The target was a tail fiber assembly protein from the Studiervirinae bacteriophages, or possibly one domain of it. Its site combined a hydrophobic strand, a nearby tryptophan and several largely polar loops.

Target sequence: MYQGTFVNTGTMQIPEWPDVIINVATNEKGESYYDLRNAEGRPEFVVLVHPETGYVTGCNREGNFSFAYPLKVYFMDKVPEDSIENPGIYRWDDEFGWRKRIDVAAWKYNQELESKDEIIMAATSGDFEKVKQIQEWVATAKAYKGNGYEPPLPEKPY

Starting design, an 86-residue minibinder: GSKLELVDEELYYDKKDKRYKFEVVYKGRNVDWEEIKKAEKEAKKEAAKALGNVDESDLIAILDIIQEPGSGYQYVILTFSRKKKQ

The predicted pose of the binder on its target:
Amino acid sequence: MYQGTFVNTGTMQIPEWPDVIINVATNEKGESYYDLRNAEGRPEFVVLVHPETGYVTGCNREGNFSFAYPLKVYFMDKVPEDSIENPGIYRWDDEFGWRKRIDVAAWKYNQELESKDEIIMAATSGDFEKVKQIQEWVATAKAYKGNGYEPPLPEKPY
Amino acid sequence: GSKLELVDEELYYDKKDKRYKFEVVYKGRNVDWEEIKKAEKEAKKEAAKALGNVDESDLIAILDIIQEPGSGYQYVILTFSRKKKQ
């Protein structure tokens, strides 16, 4: 259940903790994150989503978050098993729900690493057309400019 | 929640607020409220010393809990200063 995009708008004193002040985040309707998080019957999980990329930046039961920059907040009854410890492997899509985030830097590195071995094998076999094909693939992978979804990662032609 | 680990302390002058502040930074995973309360109690003792050996009752803290993006790790940041006189 989407709760809005929250931004830091001020401070408040915590009633049970008088010598501590917290930053107050509010959504587009002016609703306080602190109040919504503490509401009776709140779904079990608080999920933070980057408003531009859809990347999940945080996910836990406690919802103890401050808002250094604008974040979308969702309350959910169910989350992927590994999203609490590794929210960064996910993005959230309002139409399609949870999706795996792709680590593009790691993907590029792995394409180069795998290709080195493939080039050695092809050259040892005298298949220099294959060597060229593999080199062109590495150039394609290195040139990719995206987040793994937009645009989709290119696919090996071989 | 998990135990909080102290990772930084800094005494500095805040030009905007025109006062000295003592900032304490902890790191933990999916921190709960009771662990934050424990951290504040411990950090306040050090802040009282750093801010001129004042009484702990003379201190106020701003609490921030910053998520490390994409991870279960959080930074609990307590920024202590002396209460303003009315």
């Amino acid at each position: 259940m989407y709760q809005g995009t929250f931004v830091n708008t001020g401070t408040m004193q915590i009633p049970e903790w008088p010598d501590v002040i917290i930053n107050v985040a509010t959504n587009e309707k002016g609703e306080s994150y602190y109040d919504l998080r503490n509401a009776e019957g709140r779904p079990e999980f608080v999920v933070l989503v980057h408003p531009e990329t859809g990347y999940v930046t945080g996910c836990n039961r406690e919802g103890n978050f401050s808002f250094a920059y604008p974040l979308k907040v969702y309350f959910m009854d169910k989350v992927p098993e590994d999203s609490i410890e590794n929210p960064g492997i996910y993005r959230w899509d309002d139409e399609f729900g949870w999706r795996k985030r792709i680590d593009v830097a790691a993907w590029k590195y792995n394409q180069e690493l795998e290709s080195k071995d493939e080039i050695i094998m092809a050259a040892t076999s005298g298949d220099f057309e294959k060597v060229k094909q593999i080199q062109e693939w590495v150039a394609t992978a290195k040139a990719y400019k995206g987040n793994g979804y937009e645009p989709p990662l290119p696919e090996k032609p071989y | 929640g998990s135990k909080l680990e102290l990772v930084d302390e800094e005494l500095y002058y805040d030009k905007k607020d025109k006062r000295y502040k003592f900032e304490v930074v902890y790191k933990g995973r999916n921190v709960d409220w009771e662990e934050i309360k424990k951290a504040e109690k411990e950090a306040k003792k050090e802040a009282a010393k750093a801010l001129g050996n004042v009484d702990e009752s003379d201190l106020i803290a701003i609490l921030d809990i910053i998520q490390e993006p994409g991870s279960g790790y959080q930074y609990v940041i307590l920024t202590f200063s002396r209460k303003k006189k009315q």

All structures and binding effects described here were computed; none was measured.

At the start, the binder's third strand made backbone hydrogen bonds to target Asp19, Ile21 and Ser66. Its first helix lay against target Trp17, and two loops reached target Glu85. Each variant was built from, and compared with, the working design, meaning the best one so far.

Glutamine in place of Glu40, in the first helix, left predicted binding about the same and was not kept. The two side chains are similar in size, and both rested against target Trp17 and Val20, suggesting that the charge mattered little.

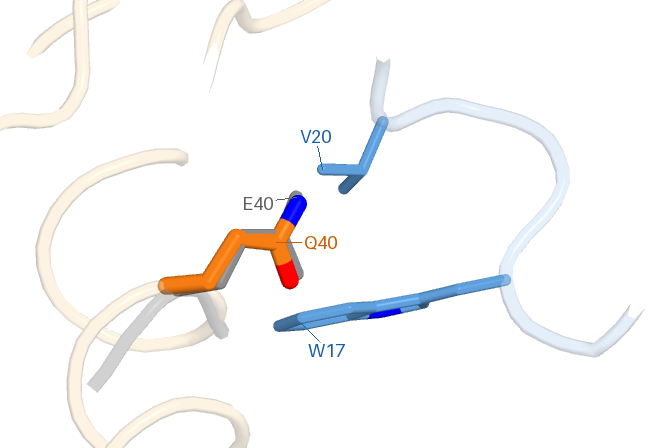
Glutamine (orange) in place of Glu40 (gray), with target Trp17 and Val20 (blue). The close-ups each come from a single predicted structure, whose polar contacts are dashed; the text goes by what most predictions agree on, which may be fewer bonds.

Leucine in place of Ile36, in the same helix, was expected to enhance affinity, and this variant became the working design. Either residue contacted target Trp17, but binder Glu40 now hydrogen-bonded to that tryptophan and binder Leu63 packed against it. Moving the side chain's branch point may have let its neighbours settle around the ring.

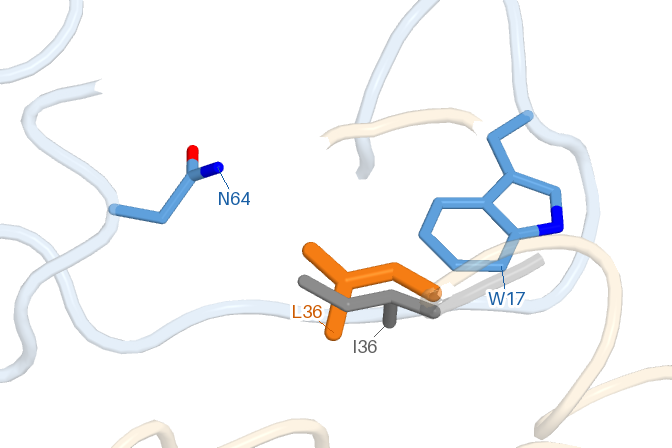
Leucine in place of Ile36, with target Trp17 and Asn64.

The next variant put leucine in place of Asp32, alanine in place of both Leu36 and Pro69, and serine in place of Asp64. It scored level with the working design and was set aside. Ser64 gave up hydrogen bonds to target Asn23 and Ser66, and Ala69 only grazed target Thr57. New packing, including binder Leu32 against target Glu62, may have compensated.

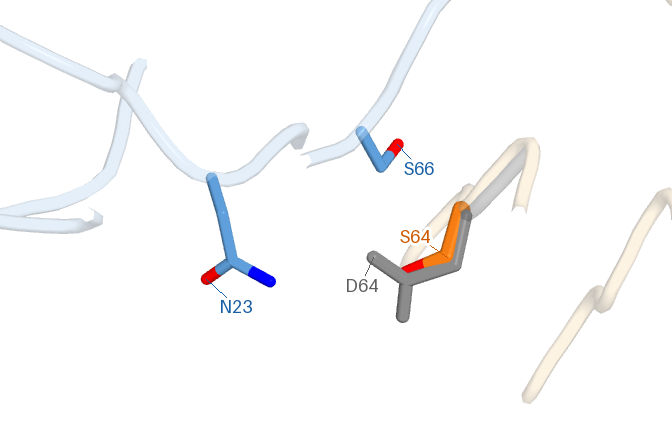
Serine in place of Asp64, with target Asn23 and Ser66.

With aspartate in place of Glu40, phenylalanine in place of Gln67, valine in place of Pro69 and proline in place of Gly72, the modelled interaction got much weaker. The shorter Asp40 no longer reached target Trp17. Pro72, which has no backbone amide hydrogen, lost the loop's hydrogen bond to target Glu85. Either loss could have contributed, though neither was tested separately.

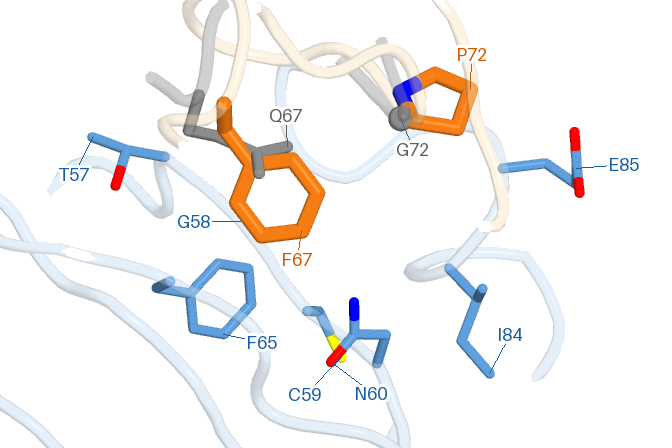
Phenylalanine in place of Gln67 and proline in place of Gly72, with target residues including Thr57, Phe65 and Glu85.

Leucine in place of Ile65, proline in place of Gly70, aspartate in place of Ser71 and arginine in place of Lys83 were together predicted to diminish binding sharply. Leu65 preserved the bonds to target Ser66, and Arg83 the salt bridge to target Asp19. Suspicion therefore fell on Pro70, which lost glycine's backbone hydrogen bonds to target Thr57 and Gly88.

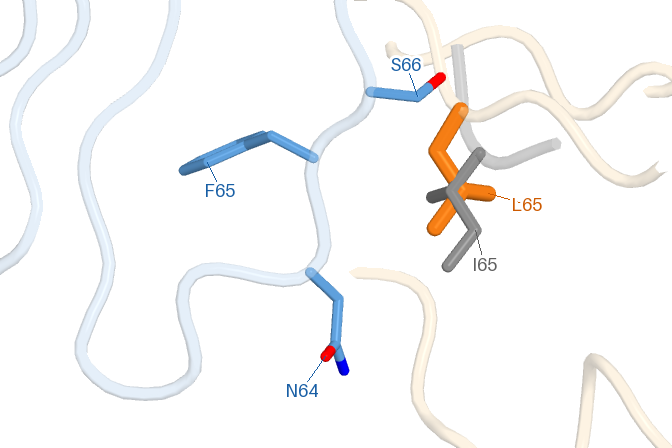
Leucine in place of Ile65, with target Asn64, Phe65 and Ser66.

A variant with tyrosine in place of Arg29, glutamate in place of Asp32, glycine in place of Ala61 and serine in place of Asp64 scored far below the working design. The salt bridge to target Glu85 disappeared, and binder Glu32 brought negative charge close to target Glu62. Gly61 kept its backbone bonds, although glycine's flexibility could have destabilized the strand.

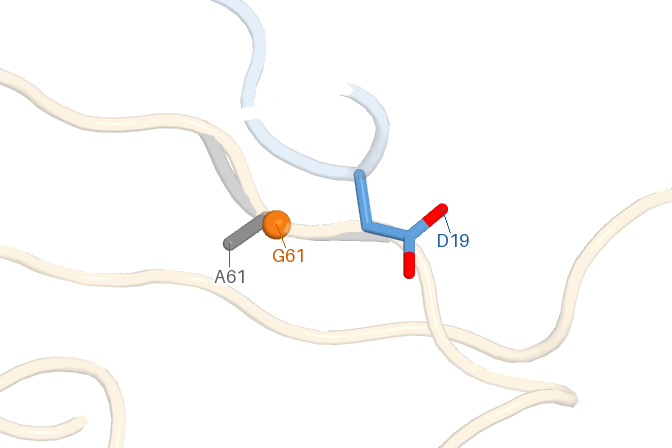
Glycine in place of Ala61, with target Asp19.

Leucine in place of Val31, valine in place of Glu40, histidine in place of Gly70 and glutamine in place of Ser71 were expected to reduce affinity greatly. Position 70 again lost its bonds to target Thr57 and Gly88, with histidine bonding to target Arg101 instead. Positions 31 and 40 also lost hydrogen bonds, to target Asn64 and Trp17 respectively, so the damage may have been shared.

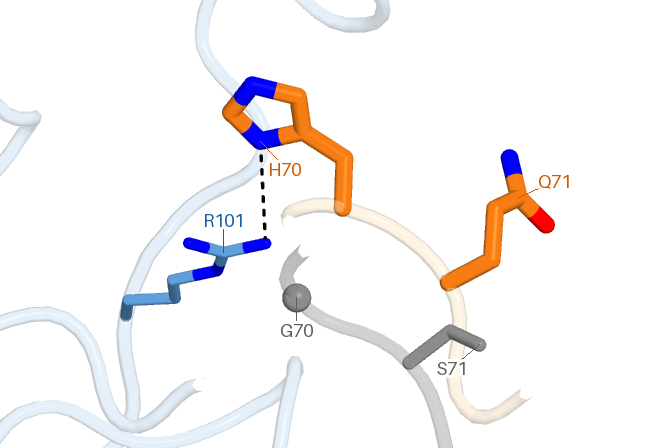
Histidine in place of Gly70 and glutamine in place of Ser71, with target Arg101 and the old binder laid onto the new pose.

The modelled interaction got weaker with leucine in place of Val31, tyrosine in place of Lys37, methionine in place of Leu59 and glutamine in place of Asp64.

Only Gln64 among these changed its contacts appreciably, losing hydrogen bonds to target Asn23 and Ser66. That loss had been tolerated earlier, so the contacts offered no clear explanation.

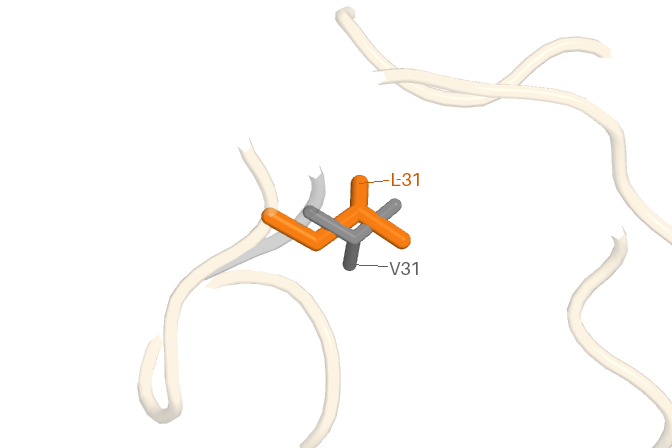
Leucine in place of Val31, with no target residue close enough to draw.

Proline in place of Lys37, serine in place of both Ile66 and Lys83, and lysine in place of Gln67 gave a variant that scored far below the working design. It could not be placed reliably on the target, leaving its contacts unknown. Proline may have disrupted the helix facing target Trp17, and Ser83 could not supply lysine's salt bridge to target Asp19.

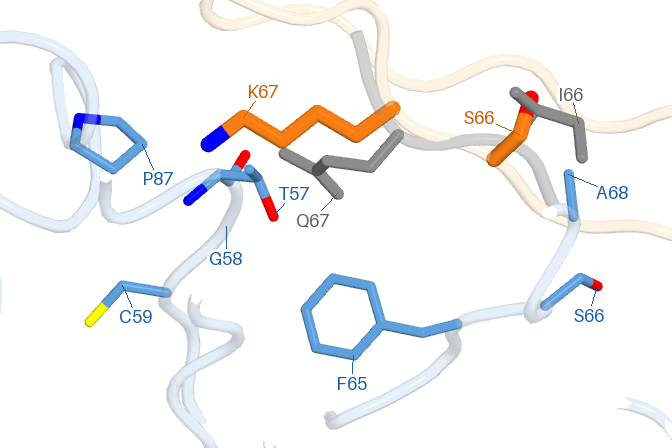
Lysine in place of Gln67 and serine in place of Ile66, laid onto the earlier pose near target Thr57, Phe65 and Ser66.

Serine in place of Asp32 made no appreciable difference to expected affinity and was not adopted. This loop position went from brushing target Glu62 to packing against it. Removing a negative charge beside that glutamate was apparently not enough by itself.

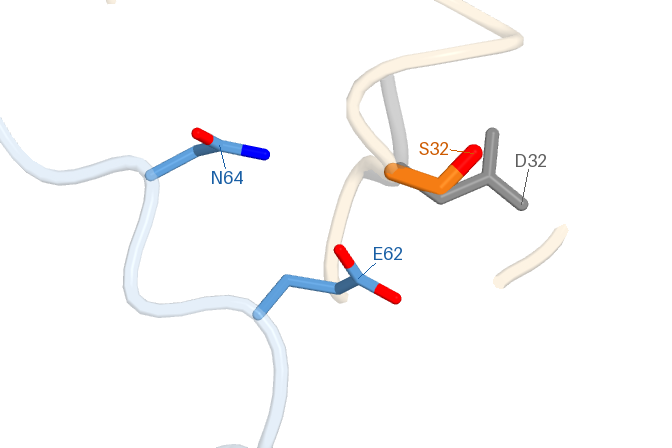
Serine in place of Asp32, with target Glu62 and Asn64.

Glutamate in place of Asp64 scored on a par with the working design, which stayed as it was. The longer side chain kept the charge but lost the hydrogen bonds to target Asn23 and Ser66, further evidence that they added little.

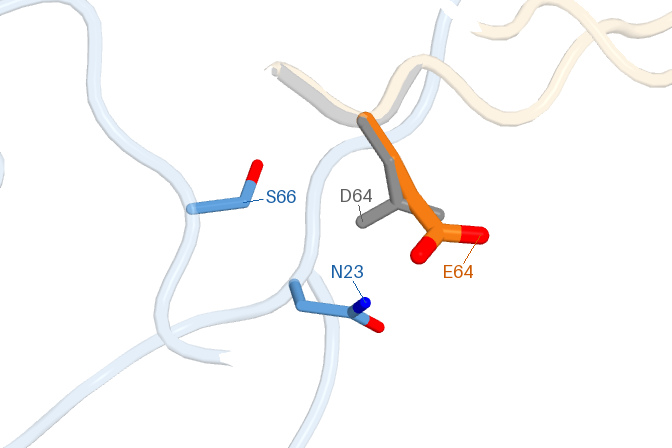
Glutamate in place of Asp64, with target Asn23 and Ser66.

Serine in place of Asp32, glutamate in place of both Lys38 and Asp64, and valine in place of Ile65 were predicted to boost binding, and all four joined the working design. Val65 retained isoleucine's contacts with target Asn64 and Ser66, while helix position 38 had no lasting target contact before or after. The other two replacements had been neutral singly, so the gain may have come from Val65, Glu38 or the combination. The contacts did not reveal which.

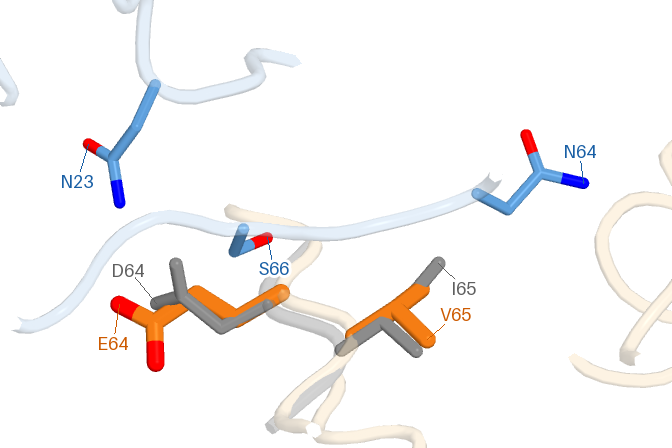
Valine in place of Ile65 and glutamate in place of Asp64, with target Asn23, Asn64 and Ser66.

With methionine in place of Arg29, the modelled interaction held steady, and arginine stayed. A salt bridge to target Glu85 gave way to packing against the same residue, suggesting that a long neutral side chain could serve as well.

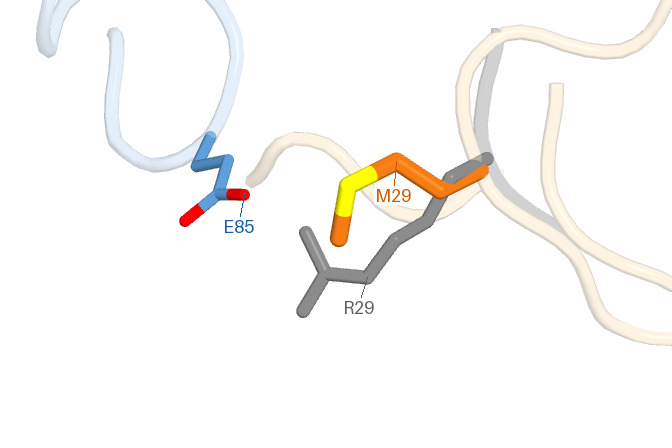
Methionine in place of Arg29, with target Glu85.

Phenylalanine in place of Trp33 left expected affinity essentially unchanged and was not carried forward. The smaller ring lost target Ile14 but still met target Trp17, probably the more important partner for this helix.

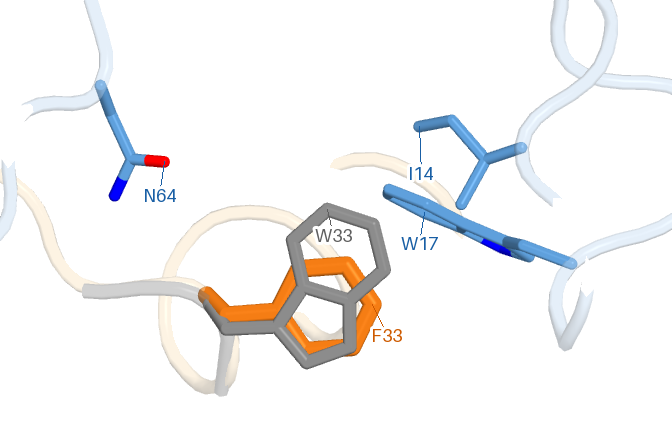
Phenylalanine in place of Trp33, with target Ile14, Trp17 and Asn64.

Aspartate in place of Leu59, tyrosine in place of Leu63, isoleucine in place of Gly70 and glutamate in place of Gln74 were predicted to diminish binding severely. No trustworthy arrangement of the complex emerged. Tyrosine may have been too bulky where Leu63 had nestled among target Trp17, Val20 and Ile22, and isoleucine may have distorted the glycine loop.

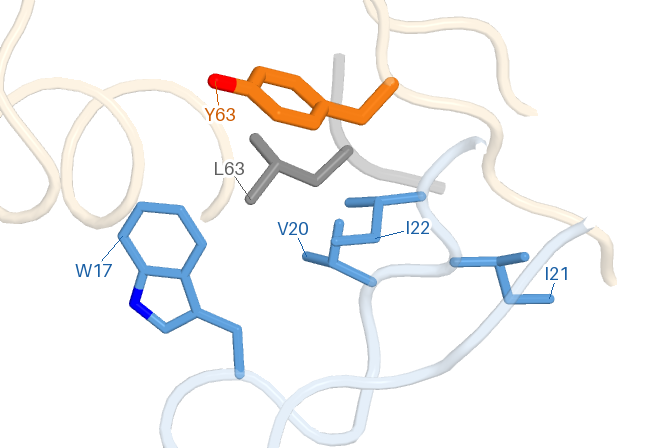
Tyrosine in place of Leu63, with target Trp17, Val20, Ile21 and Ile22.

The best design overall scored above the start and differed from it at Ser32, Leu36, Glu38, Glu64 and Val65.

Final sequence: GSKLELVDEELYYDKKDKRYKFEVVYKGRNVSWEELKEAEKEAKKEAAKALGNVDESDLIAILEVIQEPGSGYQYVILTFSRKKKQ

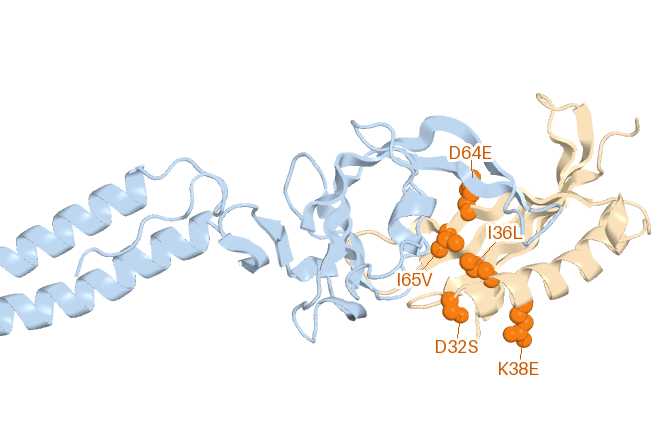
The final complex, with the target pale blue, the binder pale orange and the changed side chains as orange spheres.

The predictions favored a binder whose strand backbone, at positions 61, 63 and 65, paired with target Asp19, Ile21 and Ser66. Around target Trp17 they favored leucine at 36, the only replacement to help on its own, supported by Leu63, an aromatic ring at 33, and glutamate or glutamine at 40. Binder positions 29, 32 and 64 each tolerated some change.

They also favored keeping binder Gly70 and Gly72, whose backbones bonded to target Thr57, Gly88 and Glu85, along with Gln67 against target Phe65 and a positive charge at 83 facing target Asp19. Every variant that replaced either glycine scored far lower. Proline in the helix, glycine in the pairing strand, a short side chain at 40 and a bulky one at 63 likewise looked worth avoiding, although all these warnings rested on variants with several replacements at once.